The surface that this nanobody covered on its target, a bacterial TfoX N-terminal domain-containing protein, was a stretch of β-strands flanked by helices and loops. It presented a tryptophan among several methionines and isoleucines, along with polar side chains and a scattering of arginines and lysines.

Target sequence: MTAKDFQRIALSLDGVEEGSHMGAVDFRVGGRIFATLASVKQGYGNLMLTPEVQAEFLAERPDLFLPIHGGWGKMGMTYIRLAEADEDSLRGALHSAWKLRMDKNKKSGKSAGRRAGKAAKSR

Starting nanobody: QLQLVESGGGLVQAGGSMRLSCAASGSIDDYLMGWHRQAPGKQRELVAAIFEDGTYYDDSVKGRFTISRDNTKNTVYLQMNSLKVEDTAVYYCARTPVALIGIEIYWGQGTQVTVSS

Here is the predicted structure of the unmutated complex.
């Protein structure tokens, strides 16, 4: 899969908006990031998972997933190797990151931070 | 230009407590904030990190250290209890934009913590 495939699939999920920060593309739901393309030059998509979900993905597909360096990976932040991903695996991974973000948003008691630092254009 | 200023370090007896602060010159809202430490002759190691509701602690400090933040003051704290001589190190605050995880870490200048027996 490619960065365009990652972007297409991320934007297909409910309520997802594209943003950027210092030239790196990110994907947000409820104003909060769940995935990025910051590491695309290294062939990675970046996923914001929990340590528990990351451990499951690493056990099932160690060829596809690896932890982001240092303590960031220990918090569940995960690379997906775009070259090794197919449509189903990339869709499942992005859906998991999106679902985790949606669940965190519900726990904060805030339905939507209307504060978007950058909002992707619709259409 | 980002600035991170650590404070609160010093000398403390073993079993004592200390609180470190890291004041950022800008917002910390969309940032991964962390505390690292470097003992003499050793590599810098991650001690604790915070992002949103998620926290991480190294096994050597679990149950003794607590990371927290105040986004209105752009400040991150490290509460250190039951201090041990092994906790002696320079403690560094670190900031990474979530959009740039794996790319860039911004460091403070560090604050010395010395635990005496």
């Amino acid at each position: 899969m490619t960065a365009k495939d990652f972007q297409r699939i991320a934007l297909s999920l409910d309520g997802v908006e594209e943003g950027s920060h210092m030239g790196a593309v990110d994907f947000r739901v409820g104003g909060r990031i769940f995935a990025t393309l910051a590491s695309v030059k290294q062939g990675y998509g970046n996923l914001m998972l929990t340590p528990e979900v990351q451990a499951e993905f690493l056990a099932e597909r160690p060829d596809l997933f690896l932890p982001i360096h240092g303590g960031w990976g220990k918090m569940g932040m995960t690379y997906i190797r775009l070259a090794e991903a197919d449509e189903d695996s990339l869709r499942g991974a992005l859906h998991s990151a999106w679902k985790l973000r949606m669940d965190k948003n519900k726990k904060s008691g805030k339905s939507a931070g209307r504060r978007a630092g950058k909002a992707a254009k619709s259409r | 230009q980002l600035q991170l200023v650590e404070s609160g370090g010093g000398l403390v007896q073993a079993g004592g407590s200390m609180r470190l602060s890291c004041a950022a010159s800008g917002s910390i809202d969309d940032y991964l904030m962390g505390w690292h430490r470097q003992a003499p002759g050793k590599q810098r190691e991650l001690v604790a990190a915070i992002f949103e509701d998620g926290t991480y602690y190294d096994d050597s400090v679990k149950g003794r250290f607590t990371i927290s933040r105040d986004n209105t003051k752009n400040t991150v704290y490290l509460q250190m209890n039951s201090l041990k001589v092994e906790d002696t190190a320079v403690y560094y605050c670190a900031r990474t934009p979530v959009a740039l995880i794996g790319i860039e870490i911004y460091w403070g200048q560090g604050t010395q913590v010395t635990v005496s027996s």

Every structure here was predicted, and every outcome was inferred from those structures rather than measured. Residues are numbered sequentially along each chain, not by an antibody scheme. Each design was made from, and compared with, the best one so far, called the template. All mutations were in the binder.

## Design 1: I50D

I50D, in CDR2, performed about as well as the starting template in silico and was not kept. Ile50 had only grazed target Met75, and Asp50 had no stable partner. A residue so peripheral to the interface could apparently trade a hydrocarbon side chain for a charged one at little net cost.

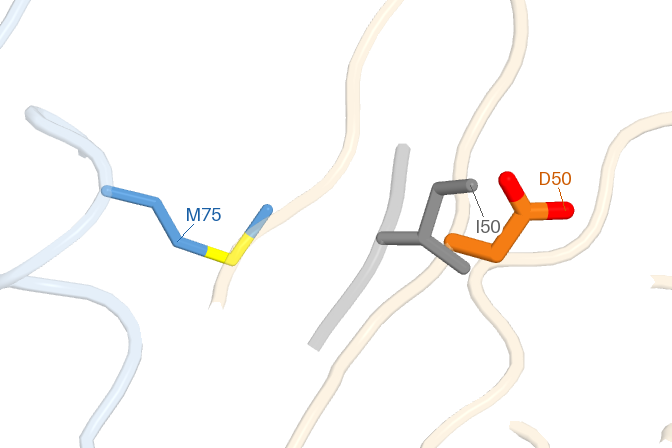
I50D beside target Met75, with the old side chain in gray, the new one in orange and the target in blue. Each close-up shows one of several predicted models, with close polar atoms joined by dashes; the text follows the consensus of the predictions, so the two can differ.

## Design 2: L32F+F51L+T96S

L32F+F51L+T96S, one mutation in each CDR, tied with the template in silico and was set aside. Phe32 kept leucine's contacts with target Trp72 and Met75 and added Met77. Leu51 gave up phenylalanine's packing against target Met48 and Met77, while Ser96, like threonine, lay against target Trp72. A gain and a loss may have cancelled.

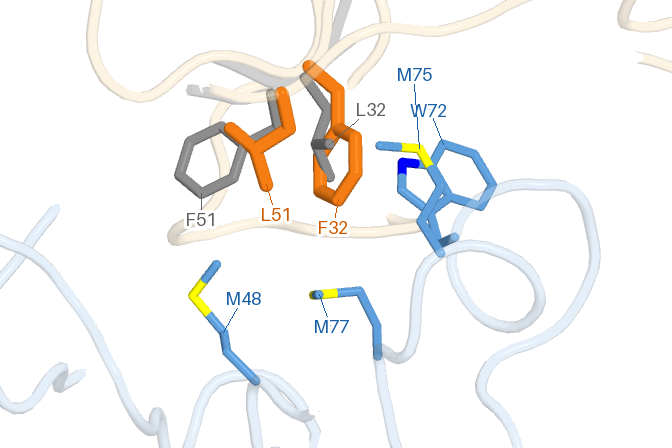
L32F and F51L with target Met48, Trp72, Met75 and Met77.

## Design 3: G54T

With G54T in CDR2, the design outperformed the template in silico and replaced it. Glycine, lacking a side chain, had scarcely reached target Met75, whereas threonine packed against it. The binder's Thr96 and Pro97 also gained backbone hydrogen bonds to target Trp72. A small branched side chain probably filled a gap beside the methionine.

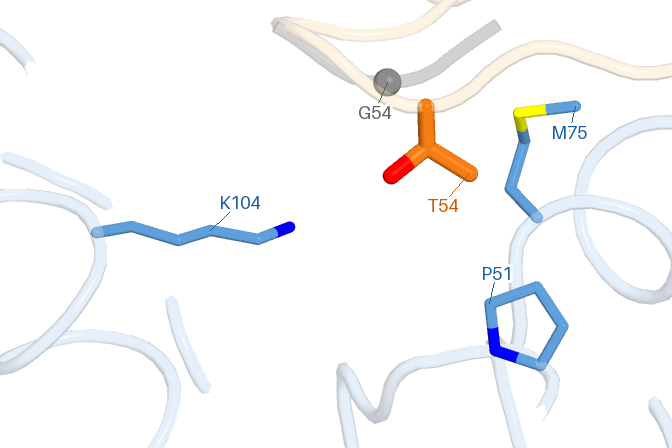
G54T with target Pro51, Met75 and Lys104.

## Design 4: L32F

The CDR1 mutation L32F, now alone, outperformed the template in silico and was carried forward. Phenylalanine met the same target residues as leucine, Gly71, Trp72 and Met75, but its broad ring may have covered them better. The pose also shifted: binder Leu100 and Ile103 gained packing on target His21 and Ala38, respectively, while binder Tyr31 and Phe51 lost contacts. Some of the benefit could have come from this reseating.

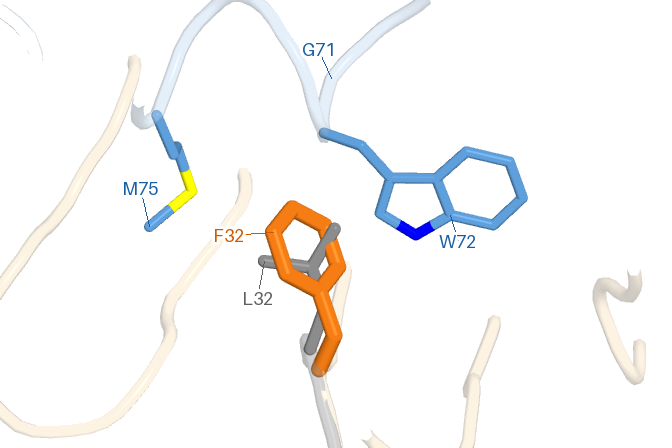
L32F with target Gly71, Trp72 and Met75.

## Design 5: D29N+I101L+I105R

D29N+I101L+I105R underperformed the template in silico by a wide margin. In CDR1, Asn29 lost aspartate's charge and its faint contact with target Arg32. In CDR3, Leu101 still packed against target Trp72 and Met77 and added Ile68, but lacked the backbone hydrogen bond to target Asn46. Arg105 lost isoleucine's hold on target Trp72. Any of these losses could have contributed.

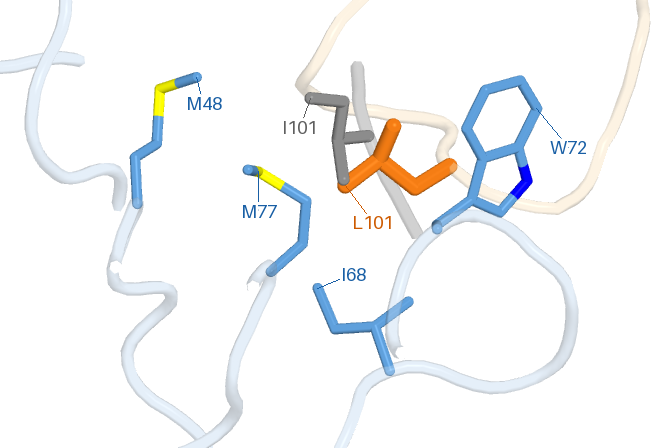
I101L with target Met48, Ile68, Trp72 and Met77.

## Design 6: F32L+T96V+I101L

The combination F32L+T96V+I101L underperformed in silico and was dropped. Leu32 touched target Trp72 and Met77 but no longer Gly71 or Met75. Val96 stayed against target Trp72, and Leu101 this time preserved the backbone bond to target Asn46. Removal of the ring at binder position 32 was a plausible cause, given design 4, though it was not isolated here.

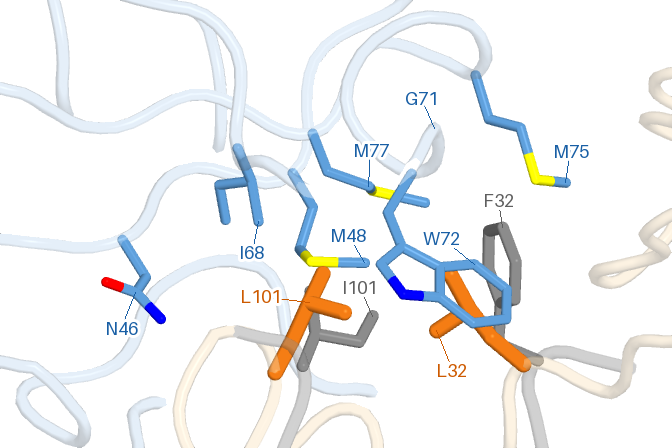
I101L and F32L with target residues including Asn46, Ile68, Trp72, Met75 and Met77.

## Design 7: I105T

On its own, I105T in CDR3 underperformed the template in silico. Ile105 had rested against target Trp72, which the smaller, more polar threonine only brushed. Reduced nonpolar cover on the indole ring was the likely cost in this template, despite new packing between binder Glu52 and target Lys104.

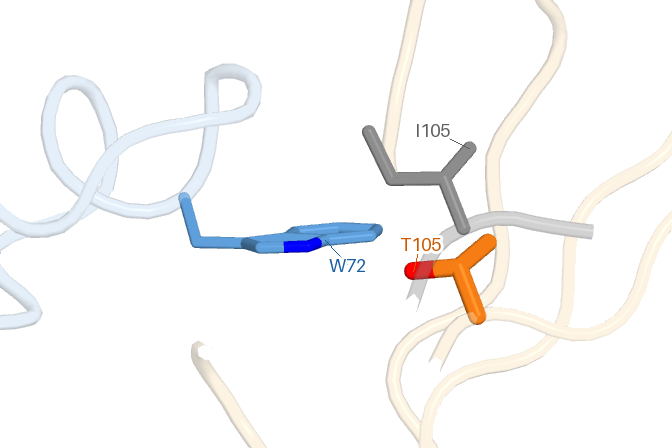
I105T beside target Trp72.

## Design 8: F32N+L100H+I101F

In silico, F32N+L100H+I101F greatly underperformed the template. Of phenylalanine's target partners, Asn32 kept only Trp72, and His100 lost leucine's packing on target His21. Phe101 lost both the bond to target Asn46 and the packing on Trp72 and Met77, merely skimming Ile68 and Tyr79. Two polar replacements and a bulky ring seemed, together, a poor match for this hydrophobic patch.

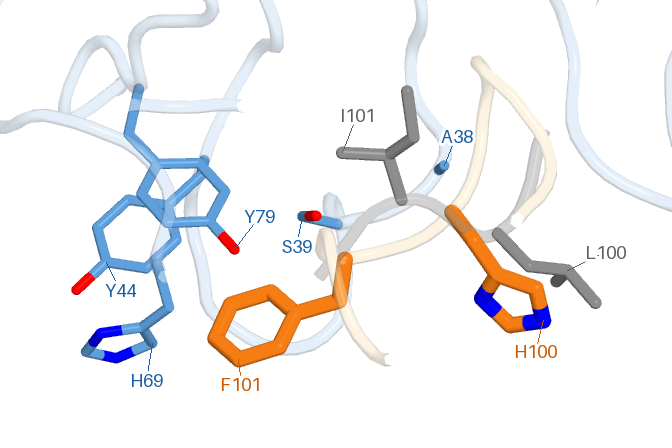
I101F and L100H near target Ala38, Ser39, Tyr44, His69 and Tyr79, with the old binder superposed on the new pose.

## Design 9: T54W

T54W underperformed heavily in silico, so the template kept its threonine. Where Thr54 had lain against target Met75, tryptophan reached Met48, Leu49 and Lys104. Binder Glu52 lost its salt bridge to that lysine, and CDR3 lost the Leu100 contact with target His21 and the bond to target Asn46. The large ring probably displaced the binder: threonine did better here than either glycine or tryptophan.

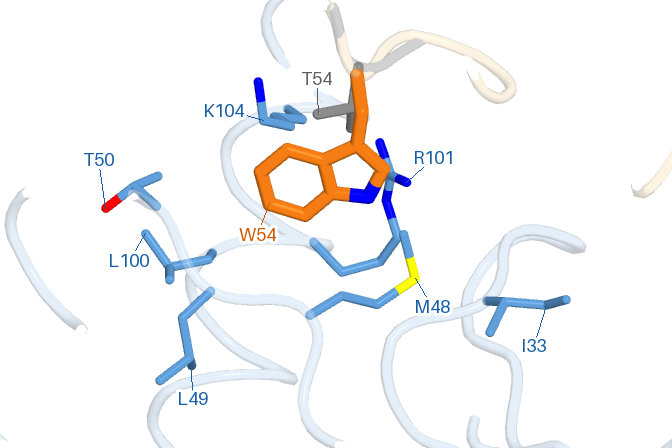
T54W near target Met48, Leu49 and Lys104, with the old binder superposed on the new pose.

## Design 10: I103Y

The design carrying I103Y in CDR3 underperformed the template in silico by a large margin. Tyrosine exchanged isoleucine's packing on target Ala38 for a hydrogen bond to Gln42. Meanwhile, binder Ala99 and Leu100 came off target His21, and the backbone bond to target Asn46 disappeared. The new polar contact apparently could not repay the disturbance to the rest of the loop.

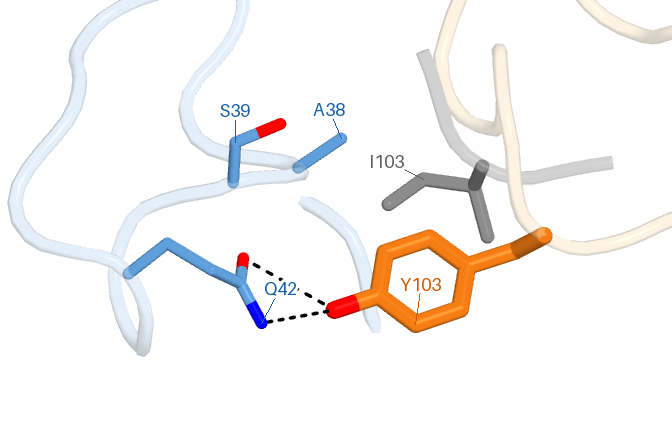
I103Y with target Ala38, Ser39 and Gln42.

## Design 11: F51I

F51I, in CDR2, made no appreciable difference in silico and was not adopted. Isoleucine leaned on target Met77 instead of Met48, and binder Glu52 lost its salt bridge to target Lys104. Methionines are flexible, which may have let this cluster accept a differently shaped hydrophobic partner.

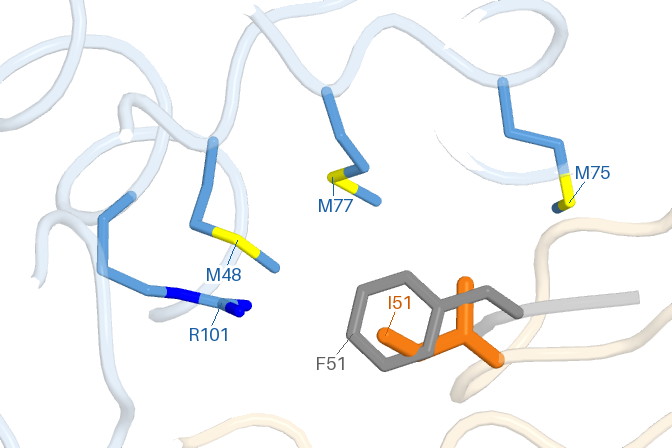
F51I with target Met48, Met75, Met77 and Arg101.

## Design 12: F32R+F51Y+Y56F

F32R+F51Y+Y56F severely underperformed the template in silico. Arg32 held on to target Trp72 and Met75 but not Gly71, Tyr51 moved from target Met48 to Met77, and Phe56 in CDR2 retained tyrosine's contacts with target Lys74 and Met75. The binder shifted, losing the bond to target Asn46. A positive charge against a nonpolar patch was a reasonable suspect, although the mutations were not separated.

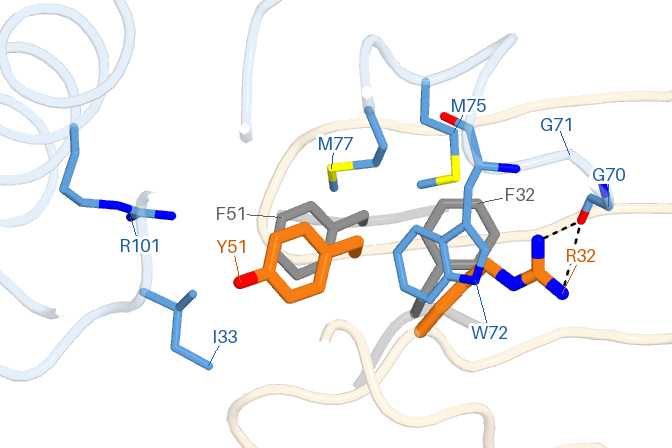
F32R and F51Y with target residues including Gly71, Trp72, Met75 and Met77.

## Design 13: F51K+L100I+G102L

With F51K+L100I+G102L, the design underperformed drastically in silico. No reliable pose was predicted, so new contacts could not explain the result. In the template, Phe51 had met target Met48, Leu100 had met target His21, and Gly102 in CDR3 had lain just within reach of target Ile68, His69, Trp72 and Tyr79. A buried charge, altered branching and crowding at the glycine were all possible causes.

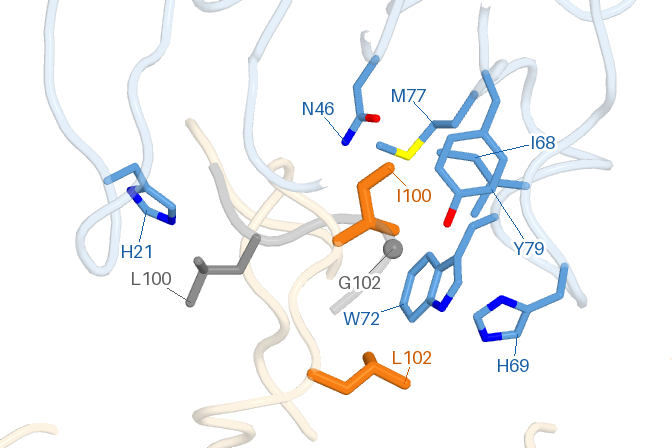
L100I and G102L with target residues including His21, Ile68, His69, Trp72 and Tyr79.

## Design 14: F51Y+V98A+I101V

F51Y+V98A+I101V outperformed the template in silico, and all three mutations were kept. Tyr51 remained against target Met48, while Ala98 in CDR3 largely withdrew from valine's target partners, Ile33 and Met48. Val101 preserved the bond to target Asn46 and the packing on Trp72 and Met77, adding Ile68. Binder Asp29 gained a salt bridge to target Arg32. Smaller side chains may have let CDR3 settle more comfortably, but no single mutation could be credited.

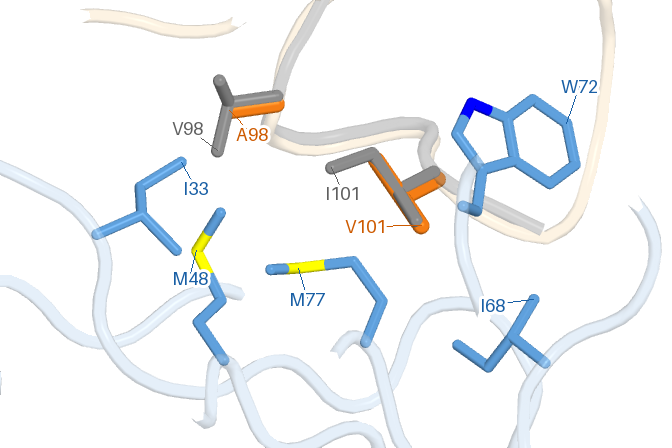
I101V and V98A with target Ile33, Met48, Ile68, Trp72 and Met77.

## Design 15: I103S

I103S came out level with the new template in silico, and isoleucine stayed. Serine gave up the packing on target Ala38, only grazing that residue and Trp72. The contact thus seemed dispensable, suggesting that tyrosine's problem in design 10 had been bulk more than polarity.

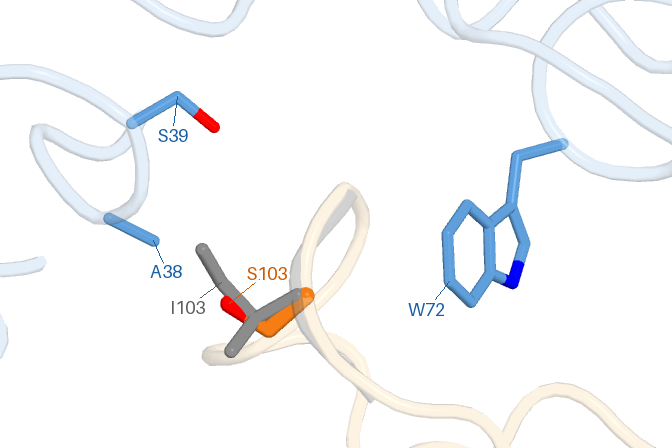
I103S with target Ala38, Ser39 and Trp72.

## Design 16: Y51W

Y51W neither outperformed nor underperformed in silico, leaving the template unchanged. Tryptophan packed against target Met75 in place of Met48. Binder Ala49 also reached target Met75, while binder Asp29 lost its salt bridge. Once again, position 51 appeared able to swap one methionine partner for another.

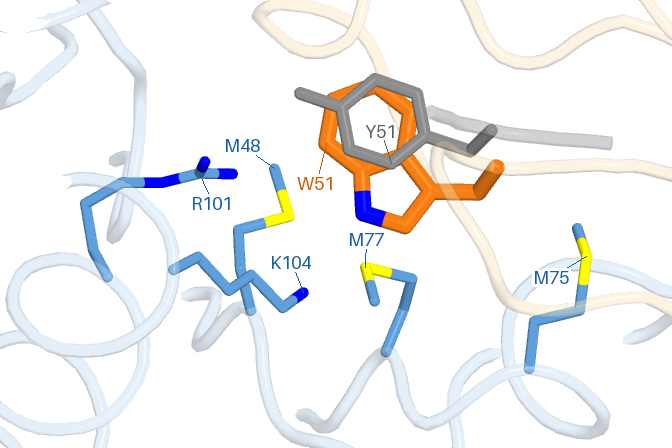
Y51W with target Met48, Met75, Met77, Arg101 and Lys104.

## Design 17: T96A+V101L+I105T

The CDR3 set T96A+V101L+I105T outperformed the template in silico and took its place. Ala96 still met target Trp72, Leu101 kept all of valine's contacts, and Thr105 mostly let go of that tryptophan. These local contacts did not explain the gain. Elsewhere, the binder's framework Leu46 and CDR2 Ala49 and Glu52 gained packing on target Gly71, Met75 and Arg32, respectively, perhaps reflecting a closer overall fit. I105T had underperformed alone, so its cost was presumably outweighed or depended on its neighbours.

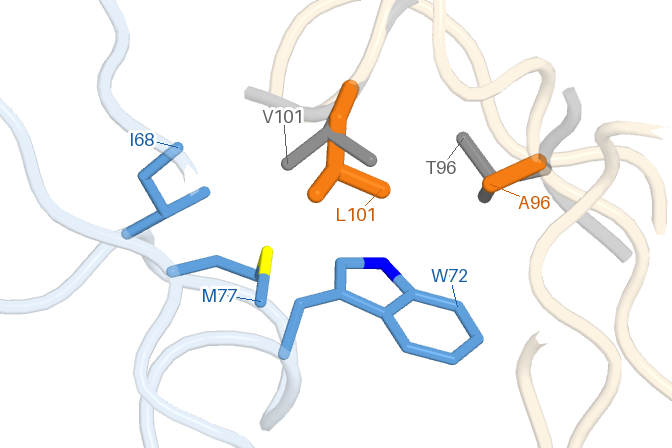
V101L and T96A with target Ile68, Trp72 and Met77.

## Design 18: I50Y

I50Y roughly matched the template in silico and was not retained. Tyrosine, like isoleucine, made only glancing contact with target Met75. Binder Asp29 and Asp30 lost salt bridges to target Arg32 and Arg28, respectively, without evident penalty, which suggested that those ion pairs contributed little.

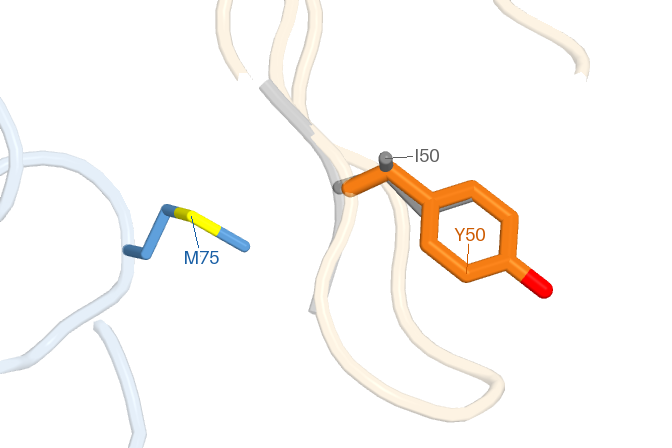
I50Y beside target Met75.

## Design 19: Y51L+T54G+A98I

Y51L+T54G+A98I underperformed sharply in silico and was discarded. Leu51 and Gly54 lost firm packing on target Met48 and Met75, respectively, while Ile98 pressed against target Ile33 and Met48, which alanine had hardly reached. Salt bridges from binder Asp29, Asp30 and Glu52 were also lost. Thinning CDR2 while enlarging a CDR3 side chain may have unbalanced the fit.

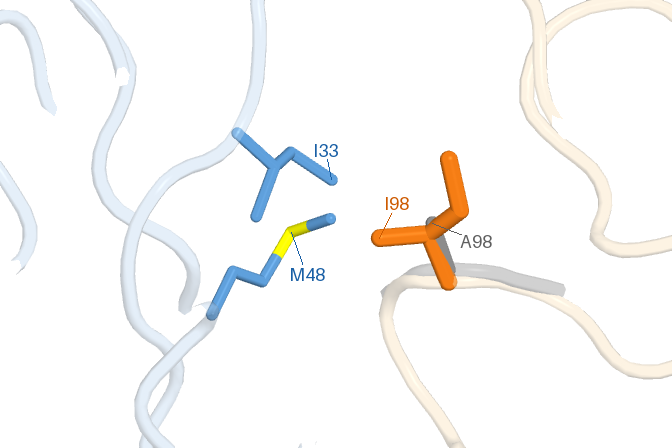
A98I with target Ile33 and Met48.

## The resulting nanobody

Design 17 was the best overall. It far outperformed the starting nanobody in silico, and its interface was predicted with confidence. It carried L32F+F51Y+G54T+T96A+V98A+I101L+I105T.

Final sequence: QLQLVESGGGLVQAGGSMRLSCAASGSIDDYFMGWHRQAPGKQRELVAAIYEDTTYYDDSVKGRFTISRDNTKNTVYLQMNSLKVEDTAVYYCARAPAALLGIETYWGQGTQVTVSS

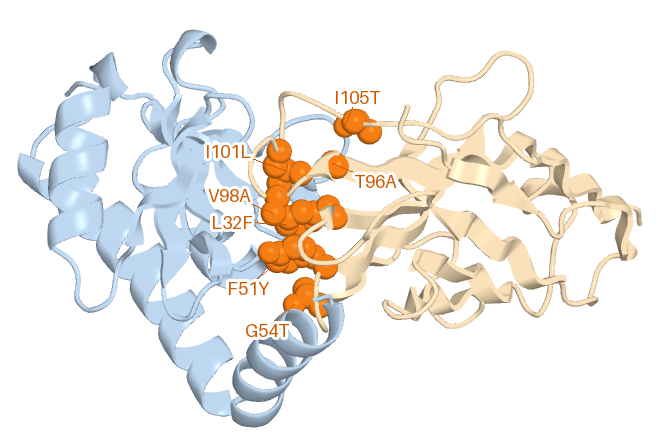
The final complex, with the target in pale blue, the binder in pale orange and the side chains that differ from the start as orange spheres.

## What this target wanted

The predictions favored well-fitted nonpolar cover over target Trp72, Met48, Met75 and Met77. The clearest evidence supported phenylalanine at binder position 32 and threonine at 54, each of which helped as a single mutation. Position 51 accepted isoleucine or an aromatic ring, and position 50 was indifferent to both replacements tried.

In CDR3, the favored designs had an aliphatic residue at 101, with its backbone bonded to target Asn46, and leucine at 100 against target His21. That bond and that contact went missing in several of the poorest designs. Alanines at 96 and 98 were favored only as parts of combinations, and binder Gly102 ended with a backbone bond to target His69. Around this core, binder Asp29, Asp30 and Glu52 paired with the target's arginines and Lys104, although some of those bridges were expendable.

The predictions argued against large rings at binder positions 54 and 103 and, less certainly because the mutations came in groups, against polar or charged residues at 32, a ring at 101 or bulk at 102. A bigger side chain that won a new contact was a poor trade when CDR3 lost its modelled hold on target His21 and Asn46.